# Design review of a minibinder against a bacterial DUF4252 domain-containing protein

Target, the DUF4252 domain-containing protein: MKRTIQYIIYTFFATVILISCGDGLSLQRYYVDNQEVKNFITQDIPLSMIEIDKDSFTEEQKEAYKSVNKLNFLGYKSNETNLEAFNAEIAKVKIILSDSKYVDLVEFSDKGNKVIVKYIGDDDEADEIVVFGSSKEMGFGIVRILGNDMNPEKMVTLIDAFQKSNIGESQVQDIMNFFK

Starting minibinder, 65 residues: SAAQEIWLFLIQSFDRAIKLLEKGGDNKEGGFTVEAKNKFYSRKMLIKILKIINIFRKILFKALQ

Co-folded model of the target and the binder:
């Protein structure tokens, strides 16, 4: 009888531990679960692998740049035969983004297309910025900027630094070429 | 392809949103609207935050080549 009660306690404790192990509804888990799934496009790029000339950066600009650790992209392609699958995936992402840890920044909308921008962190420092864009005809995309203590007041100094680097002027054409 | 269209939409939307916010006014242009959802950041700071996000978006795309 005493040993039987011990087994019940151990079984209950083990069950509780197993229930607590999952982080089942997160963007990182969603990314991992879909990395090699049809109609998904995924990419994870550490900033340490990106070659940018930082010699002209001030100390503040260098510190702000170092607060970003990596960039992450997940895209889902929709089509007419899979609108139900598209809606199901959108519903999953919306549930993940409904967690109170995500703070709203801005939404754009145009003709049923929508972009939602949120962050995780407090008002002075962020750990993650999320851009979620969707269209029924095209699919959706999730861009994550991952970092530590990303401070907006420090990061605005980067605007001047990147104006000199000419990174952005050919982006539209490069995107079209990349996905050919 | 749909992936190219999603990326193009994201890029063009950020550029349009930044320009629309810089003009001032009601944050609308034709069918395009921008809705500030955050209570902490001023309009000027929100514009700068979007420009920072746009920088890292461009870096991500360049690295995908």
């Amino acid at each position: 009888m005493k040993r039987t009660i011990q087994y019940i306690i151990y079984t209950f404790f083990a069950t509780v531990i197993l229930i607590s192990c999952g982080d089942g509804l997160s963007l990182q888990r969603y990314y991992v679960d879909n990395q090699e799934v049809k109609n998904f496009i995924t990419q994870d790029i550490p900033l340490s692998m990106i070659e940018i000339d930082k010699d002209s950066f001030t100390e503040e600009q260098k510190e702000a740049y170092k607060s970003v650790n990596k960039l992450n992209f997940l895209g889902y392609k929709s089509n007419e035969t899979n609108l139900e699958a598209f809606n199901a995936e959108i519903a999953k992402v919306k549930i993940i983004l409904s967690d109170s840890k995500y703070v709203d920044l801005v939404e754009f909308s145009d003709k049923g297309n929508k972009v939602i921008v949120k962050y995780i962190g407090d008002d002075d420092e962020a750990d993650e910025i999320v851009v979620f864009g969707s269209s029924k005809e095209m699919g959706f995309g999730i861009v994550r900027i991952l970092g530590n203590d990303m401070n907006p007041e420090k990061m605005v100094t980067l605007i001047d630094a990147f104006q000199k680097s000419n990174i952005g002027e050919s982006q539209v054409q490069d995107i079209m070429n990349f996905f050919k | 392809s749909a992936a190219q269209e999603i990326w193009l939409f994201l890029i063009q939307s950020f550029d349009r949103a930044i320009k629309l916010l810089e003009k001032g006014g009601d944050n609308k242009e034709g069918g395009f609207t921008v809705e500030a959802k955050n209570k902490f950041y001023s309009r000027k700071m929100l514009i700068k935050i979007l420009k920072i996000i746009n920088i890292f978006r461009k870096i991500l795309f360049k690295a995908l080549q």

The site was a largely hydrophobic face of the target's sheet, together with neighbouring helices. The binder's first helix lay across target Phe73, Phe108, Val115 and Met138. A short binder strand paired with the backbone of target Glu107 and Ser109, and the following loop reached target Asp123. The second helix ran past target Pro152, Ile159 and Phe162 toward Leu71 and Ile45.

All structures and effects on binding here are a prediction model's presumably reasonable guesses, and none was measured. Each mutant was made from, and compared with, the best binder so far, called the baseline.

## Tryptophan 7 to valine and phenylalanine 40 to lysine

With Val7 and Lys40, predicted binding was stronger. In the first helix, Trp7 had touched target Phe73 and Phe179, while the smaller valine kept only Phe73. In the loop, Phe40 had rested against target Asp123. Lysine kept that contact, hydrogen-bonded to the same residue's backbone and formed a salt bridge with target Asp124. A positive charge plausibly suited this acidic loop, although neither edit was tested alone. Both entered the baseline.

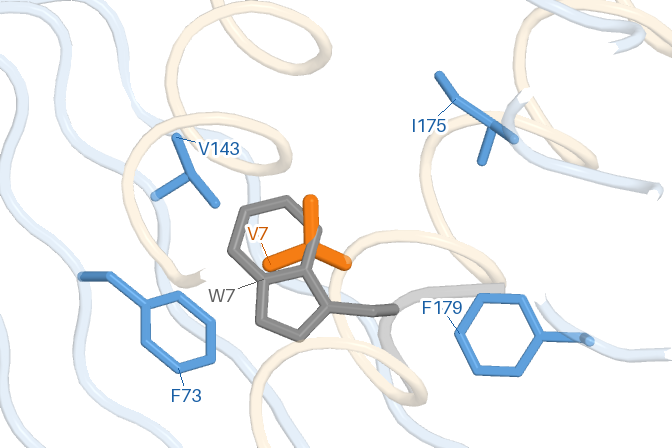
Tryptophan 7 to valine, with the old side chain gray, the new one orange, and target Phe73, Val143, Ile175 and Phe179 blue. Dashes in these pictures mark polar contacts in a single prediction; a bond that most other predictions lack is treated as absent in the text.

## Alanine 2 to arginine and alanine 3 to phenylalanine

Enlarging these two alanines left predicted binding about the same. At the start of the first helix, Arg2 touched target Lys77 just as alanine had. Phe3 stayed against target Ile41 but lost Phe73. The added bulk found no new partners, and neither edit was kept.

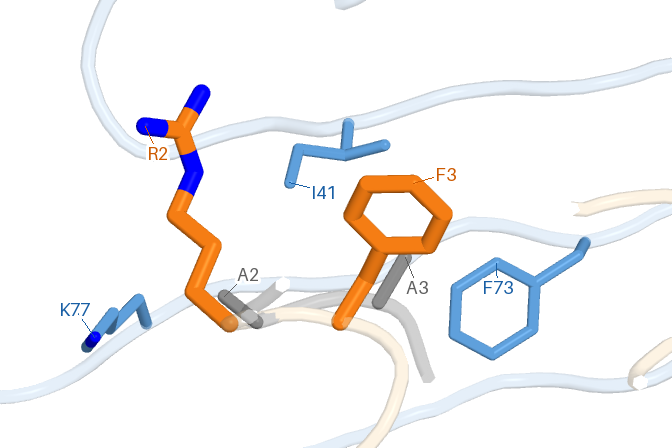
Alanine 2 to arginine and alanine 3 to phenylalanine, beside target Ile41, Phe73 and Lys77.

## Phenylalanine 9 to leucine and phenylalanine 32 to threonine

Replacing both phenylalanines was predicted to diminish binding. From the first helix, Phe9 had covered target Asn113, Val115, Gly133 through Ser135, and Met138, whereas leucine reached only Asn113 and Met138. Phe32, just before the binder's strand, had lain against target Phe108 and Asp110. Threonine hydrogen-bonded to the aspartate but lost Phe108. The removal of either ring could have explained the decline, and both edits were dropped.

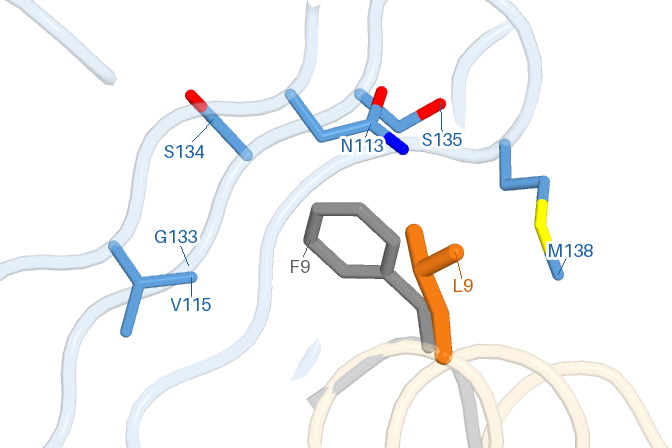
Phenylalanine 9 to leucine, with target Asn113, Val115, Gly133, Ser134, Ser135 and Met138.

## Lysine 58 to histidine and leucine 64 to glutamine

Predicted binding was essentially unchanged with His58 and Gln64 in the second helix. Histidine met target Val172 and Ile175, as lysine had. Glutamine exchanged leucine's packing against target Gln43 for a hydrogen bond, apparently an even trade beside a polar partner. The baseline stayed as it was.

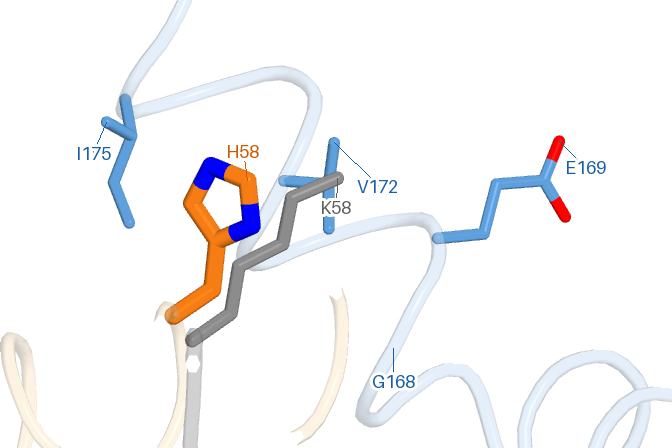
Lysine 58 to histidine, near target Gly168, Glu169, Val172 and Ile175.

## Aspartate 15 to tryptophan and valine 34 to arginine

The mutant carrying Trp15 and Arg34 had much weaker predicted binding. Position 15, in the first helix, had no consistent target contact before or after. On the strand, Val34 had packed against target Phe108, while arginine instead formed a salt bridge with target Glu107. The first helix also lost contacts with target Val115, Val131 and Phe140. The ion pair may have been a poor substitute for hydrophobic packing, though the tryptophan could also have contributed. Neither edit was retained.

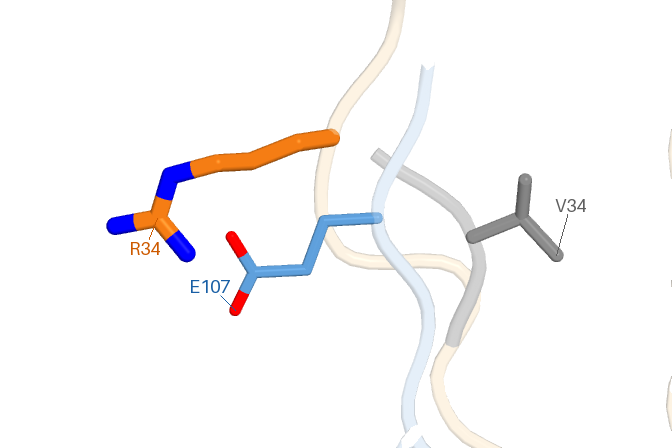
Valine 34 to arginine beside target Glu107, with the old binder laid onto the new pose.

## Serine 13 to isoleucine and phenylalanine 56 to tryptophan

Introducing Ile13 and Trp56 made little difference to predicted binding. In the first helix, isoleucine kept serine's contact with target Phe108 and added Val115, which binder Phe9 lost. In the second, tryptophan occupied the same hydrophobic pocket as phenylalanine and also reached target Leu47 and Tyr65. The pocket seemed to have room for a larger ring, but the pair brought no net benefit and was set aside.

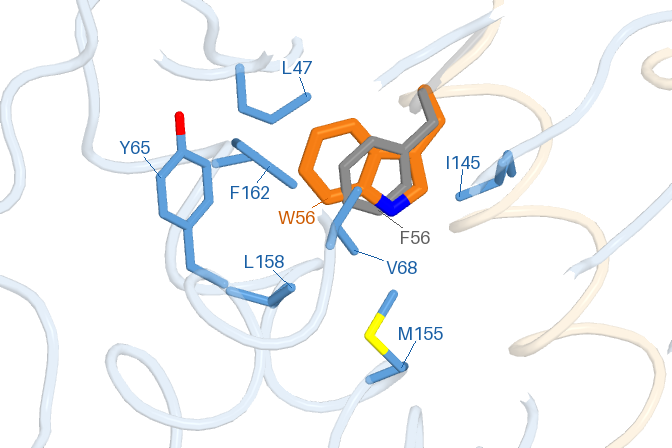
Phenylalanine 56 to tryptophan, among target Leu47, Tyr65, Val68, Ile145, Met155, Leu158 and Phe162.

## Valine 34 to serine

Changing valine 34 to serine alone sharply reduced predicted binding. Serine still touched target Phe108, but binder Ser13 lost its contact with that ring, and binder Lys37 no longer packed against target Leu105. Valine is nonpolar and favors strands, so it probably both covered the ring and steadied the binder's strand, jobs a small polar residue does poorly. The earlier arginine mutant fitted this reading, and Val34 stayed.

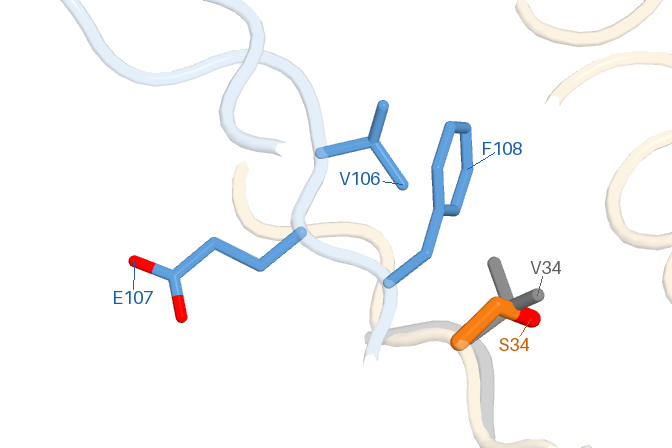
Valine 34 to serine, with target Val106, Glu107 and Phe108.

## Isoleucine 52 to glutamate and leucine 60 to methionine

With Glu52 and Met60, predicted binding held roughly level. Ile52, in the second helix, had met target Leu158, Ile159 and Phe162, while glutamate touched only Met155. Methionine kept leucine's contacts with target Ile45, Phe73 and Val143 and added Leu71 and Asn72. A gain at one position may have offset a loss at the other, or both may have mattered little. Neither went forward.

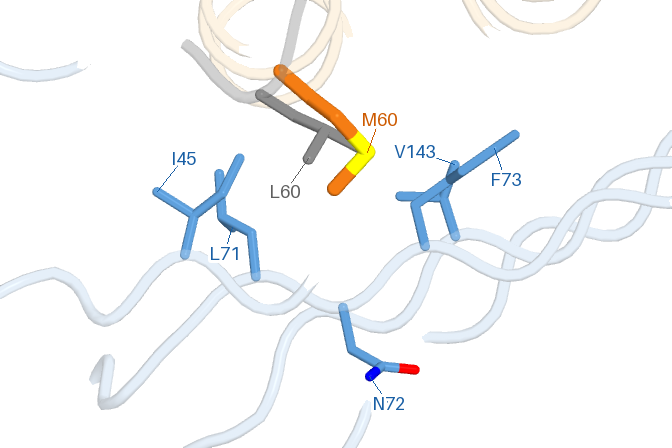
Leucine 60 to methionine, among target Ile45, Leu71, Asn72, Phe73 and Val143.

## Leucine 10 to tyrosine and threonine 33 to asparagine

Tyr10 and Asn33 together produced no clear change in predicted binding. In the first helix, tyrosine gave up leucine's contact with target Val131 but hydrogen-bonded to the target backbone at Gly133, Ser134, Ser135 and Gly139. On the strand, asparagine preserved backbone pairing with target Ser109 while losing threonine's additional hydrogen bond to it. The new bonds may only have repaid the cost of taking polar groups out of water. The baseline stood.

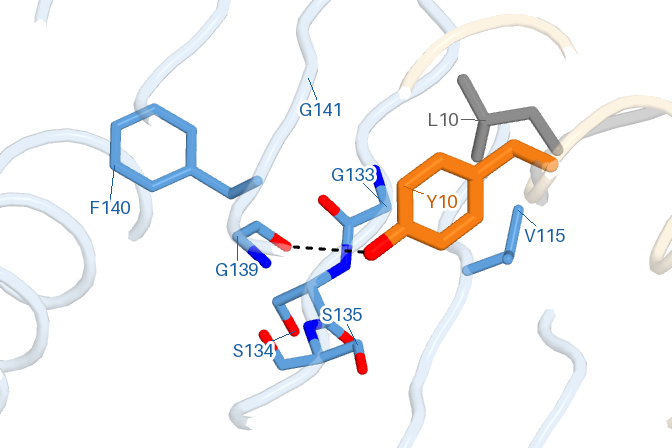
Leucine 10 to tyrosine, near target Val115, Gly133 through Ser135, and Gly139 through Gly141.

## Alanine 36 to proline

Predicted binding was about the same after changing alanine 36 to proline. At this end of the strand, both residues only grazed target Leu105 and Val106. Binder Lys37 lost its packing against target Leu105, and binder Asn38 its backbone hydrogen bond there, suggesting that those contacts were dispensable. Proline often disrupts strands but was tolerated here, though not adopted.

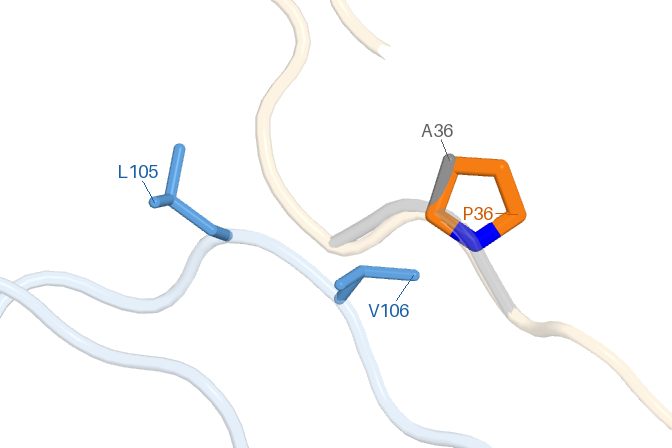
Alanine 36 to proline, beside target Leu105 and Val106.

## Aspartate 15 to glutamate and alanine 17 to isoleucine

Placing Glu15 and Ile17 in the first helix was predicted to diminish binding greatly. Glutamate merely brushed target Val172. Isoleucine kept alanine's contact with target Phe108 and added Val115, but binder Ser13 and Phe14 both lost Phe108. The branched side chain may have wedged the helix away from that ring. An effect of position 15 could not be excluded, since its other substitution had also accompanied a large decline. Both edits were discarded.

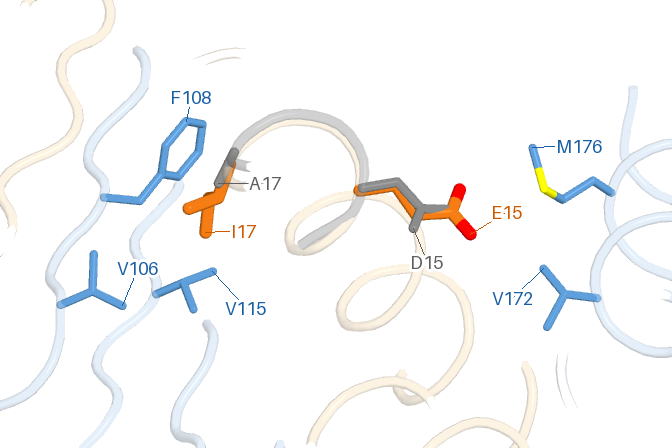
Aspartate 15 to glutamate and alanine 17 to isoleucine, with target Val106, Phe108, Val115, Val172 and Met176.

## Methionine 45 to tyrosine

Changing methionine 45 to tyrosine left predicted binding effectively unchanged. Early in the second helix, methionine had touched target Pro152, Glu153 and Val156, and tyrosine kept only Pro152. Meanwhile, binder Lys40 gained a salt bridge with target Asp123, and binder Tyr41 a hydrogen bond with target Tyr119, perhaps in compensation. Met45 remained.

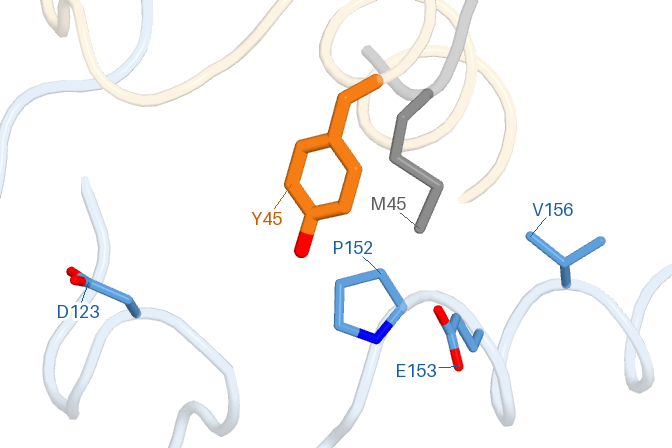
Methionine 45 to tyrosine, near target Asp123, Pro152, Glu153 and Val156.

## Leucine 8 to glutamate and isoleucine 11 to leucine

The mutant with Glu8 and Leu11 roughly matched the baseline in predicted binding. Leu8 had rested on target Ile175 and Phe179, and Ile11 had lightly touched Ile175. Neither replacement held a consistent target contact, so this edge of the first helix seemed to contribute little. The edits were not kept.

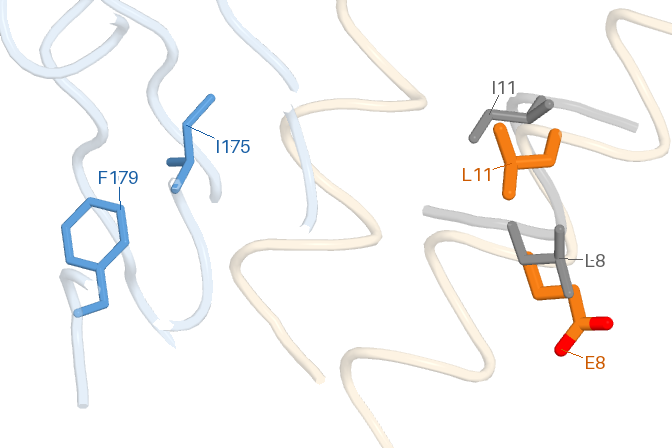
Leucine 8 to glutamate and isoleucine 11 to leucine, with target Ile175 and Phe179.

## Alanine 36 to methionine and lysine 58 to isoleucine

Predicted binding improved with Met36 and Ile58. Methionine, like alanine, only skimmed target Leu105 and Val106, and isoleucine, like lysine, met target Val172 and Ile175. The contacts therefore did not explain the gain. Isoleucine may have suited its nonpolar partners better than lysine or histidine had, and methionine may have favored the strand, but their effects were not separated. Both joined the baseline.

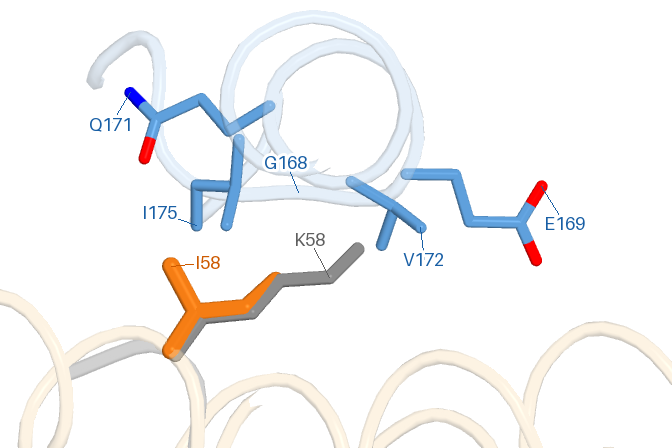
Lysine 58 to isoleucine, near target Gly168, Glu169, Gln171, Val172 and Ile175.

## Phenylalanine 9 to asparagine and leucine 64 to glutamine

Asn9 and Gln64 had no appreciable effect on predicted binding and were not carried forward. Of the broad patch under Phe9, asparagine retained only target Met138. Glutamine again hydrogen-bonded to target Gln43. Because the ring at position 9 could be lost here without a net penalty, removal of Phe32 became the likelier cause of the earlier decline, although the baselines and replacements differed.

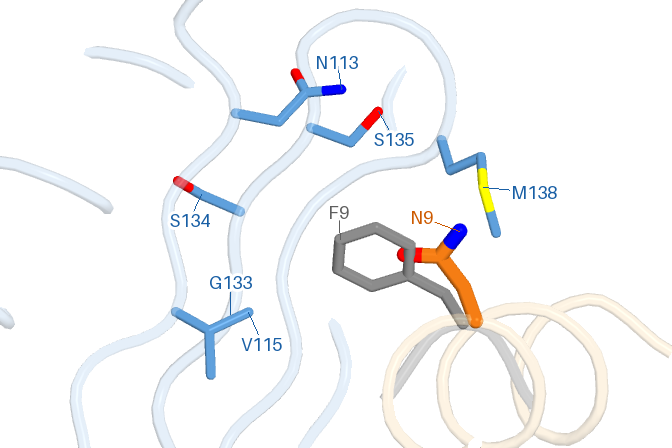
Phenylalanine 9 to asparagine, with target Asn113, Val115, Gly133, Ser134, Ser135 and Met138.

## Arginine 57 to leucine

On its own, arginine 57 to leucine was predicted to boost binding. Both residues reached from the second helix to target Val143, on the hydrophobic face of the sheet, where leucine probably avoided the cost of burying a charge. Binder Leu60 also gained contact with target Leu71, and binder Glu5 formed a salt bridge with target Lys77. The edit was kept.

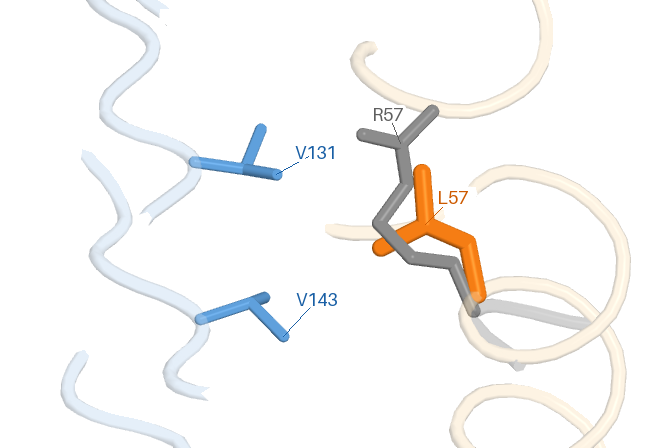
Arginine 57 to leucine, beside target Val131 and Val143.

## The resulting design

The best design overall: SAAQEIVLFLIQSFDRAIKLLEKGGDNKEGGFTVEMKNKKYSRKMLIKILKIINIFLIILFKALQ

It combined tryptophan 7 to valine, alanine 36 to methionine, phenylalanine 40 to lysine, arginine 57 to leucine and lysine 58 to isoleucine. Its predicted binding was far stronger than that of the start, and its interface was modelled with confidence.

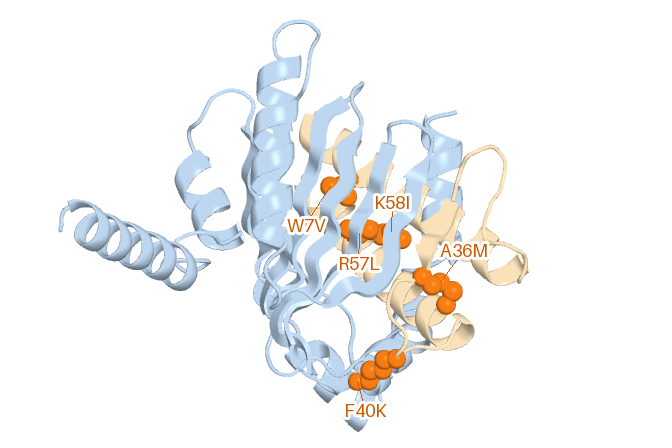
The whole final complex, with the target pale blue, the binder pale orange and the side chains that differ from the start as orange spheres.

## What this target wants from a binder

The predictions favored a close, nonpolar fit around target Phe108, next to the paired strands. Binder Val34 had the clearest support, while the cases for an aromatic residue at 32 and a small one at 17 rested on double mutants. Polar residues at 34, bulk at 17 and replacements of Asp15 all appeared in mutants with much weaker predicted binding, though only position 34 was tested alone.

Along the second helix, the predictions favored leucine at 57 against target Val143, amid hydrophobic packing from binder Phe56, Ile59 and Leu60. They also favored nonpolar Ile58 together with Met36, and positive Lys40, beside the target's acidic loop, together with the smaller Val7. Mutants with extra bulk at binder positions 2, 3, 13, 45 or 56, or new hydrogen bonds from 10 or 64, brought no net predicted gain. Matching the local chemistry appeared to count for more than adding contacts.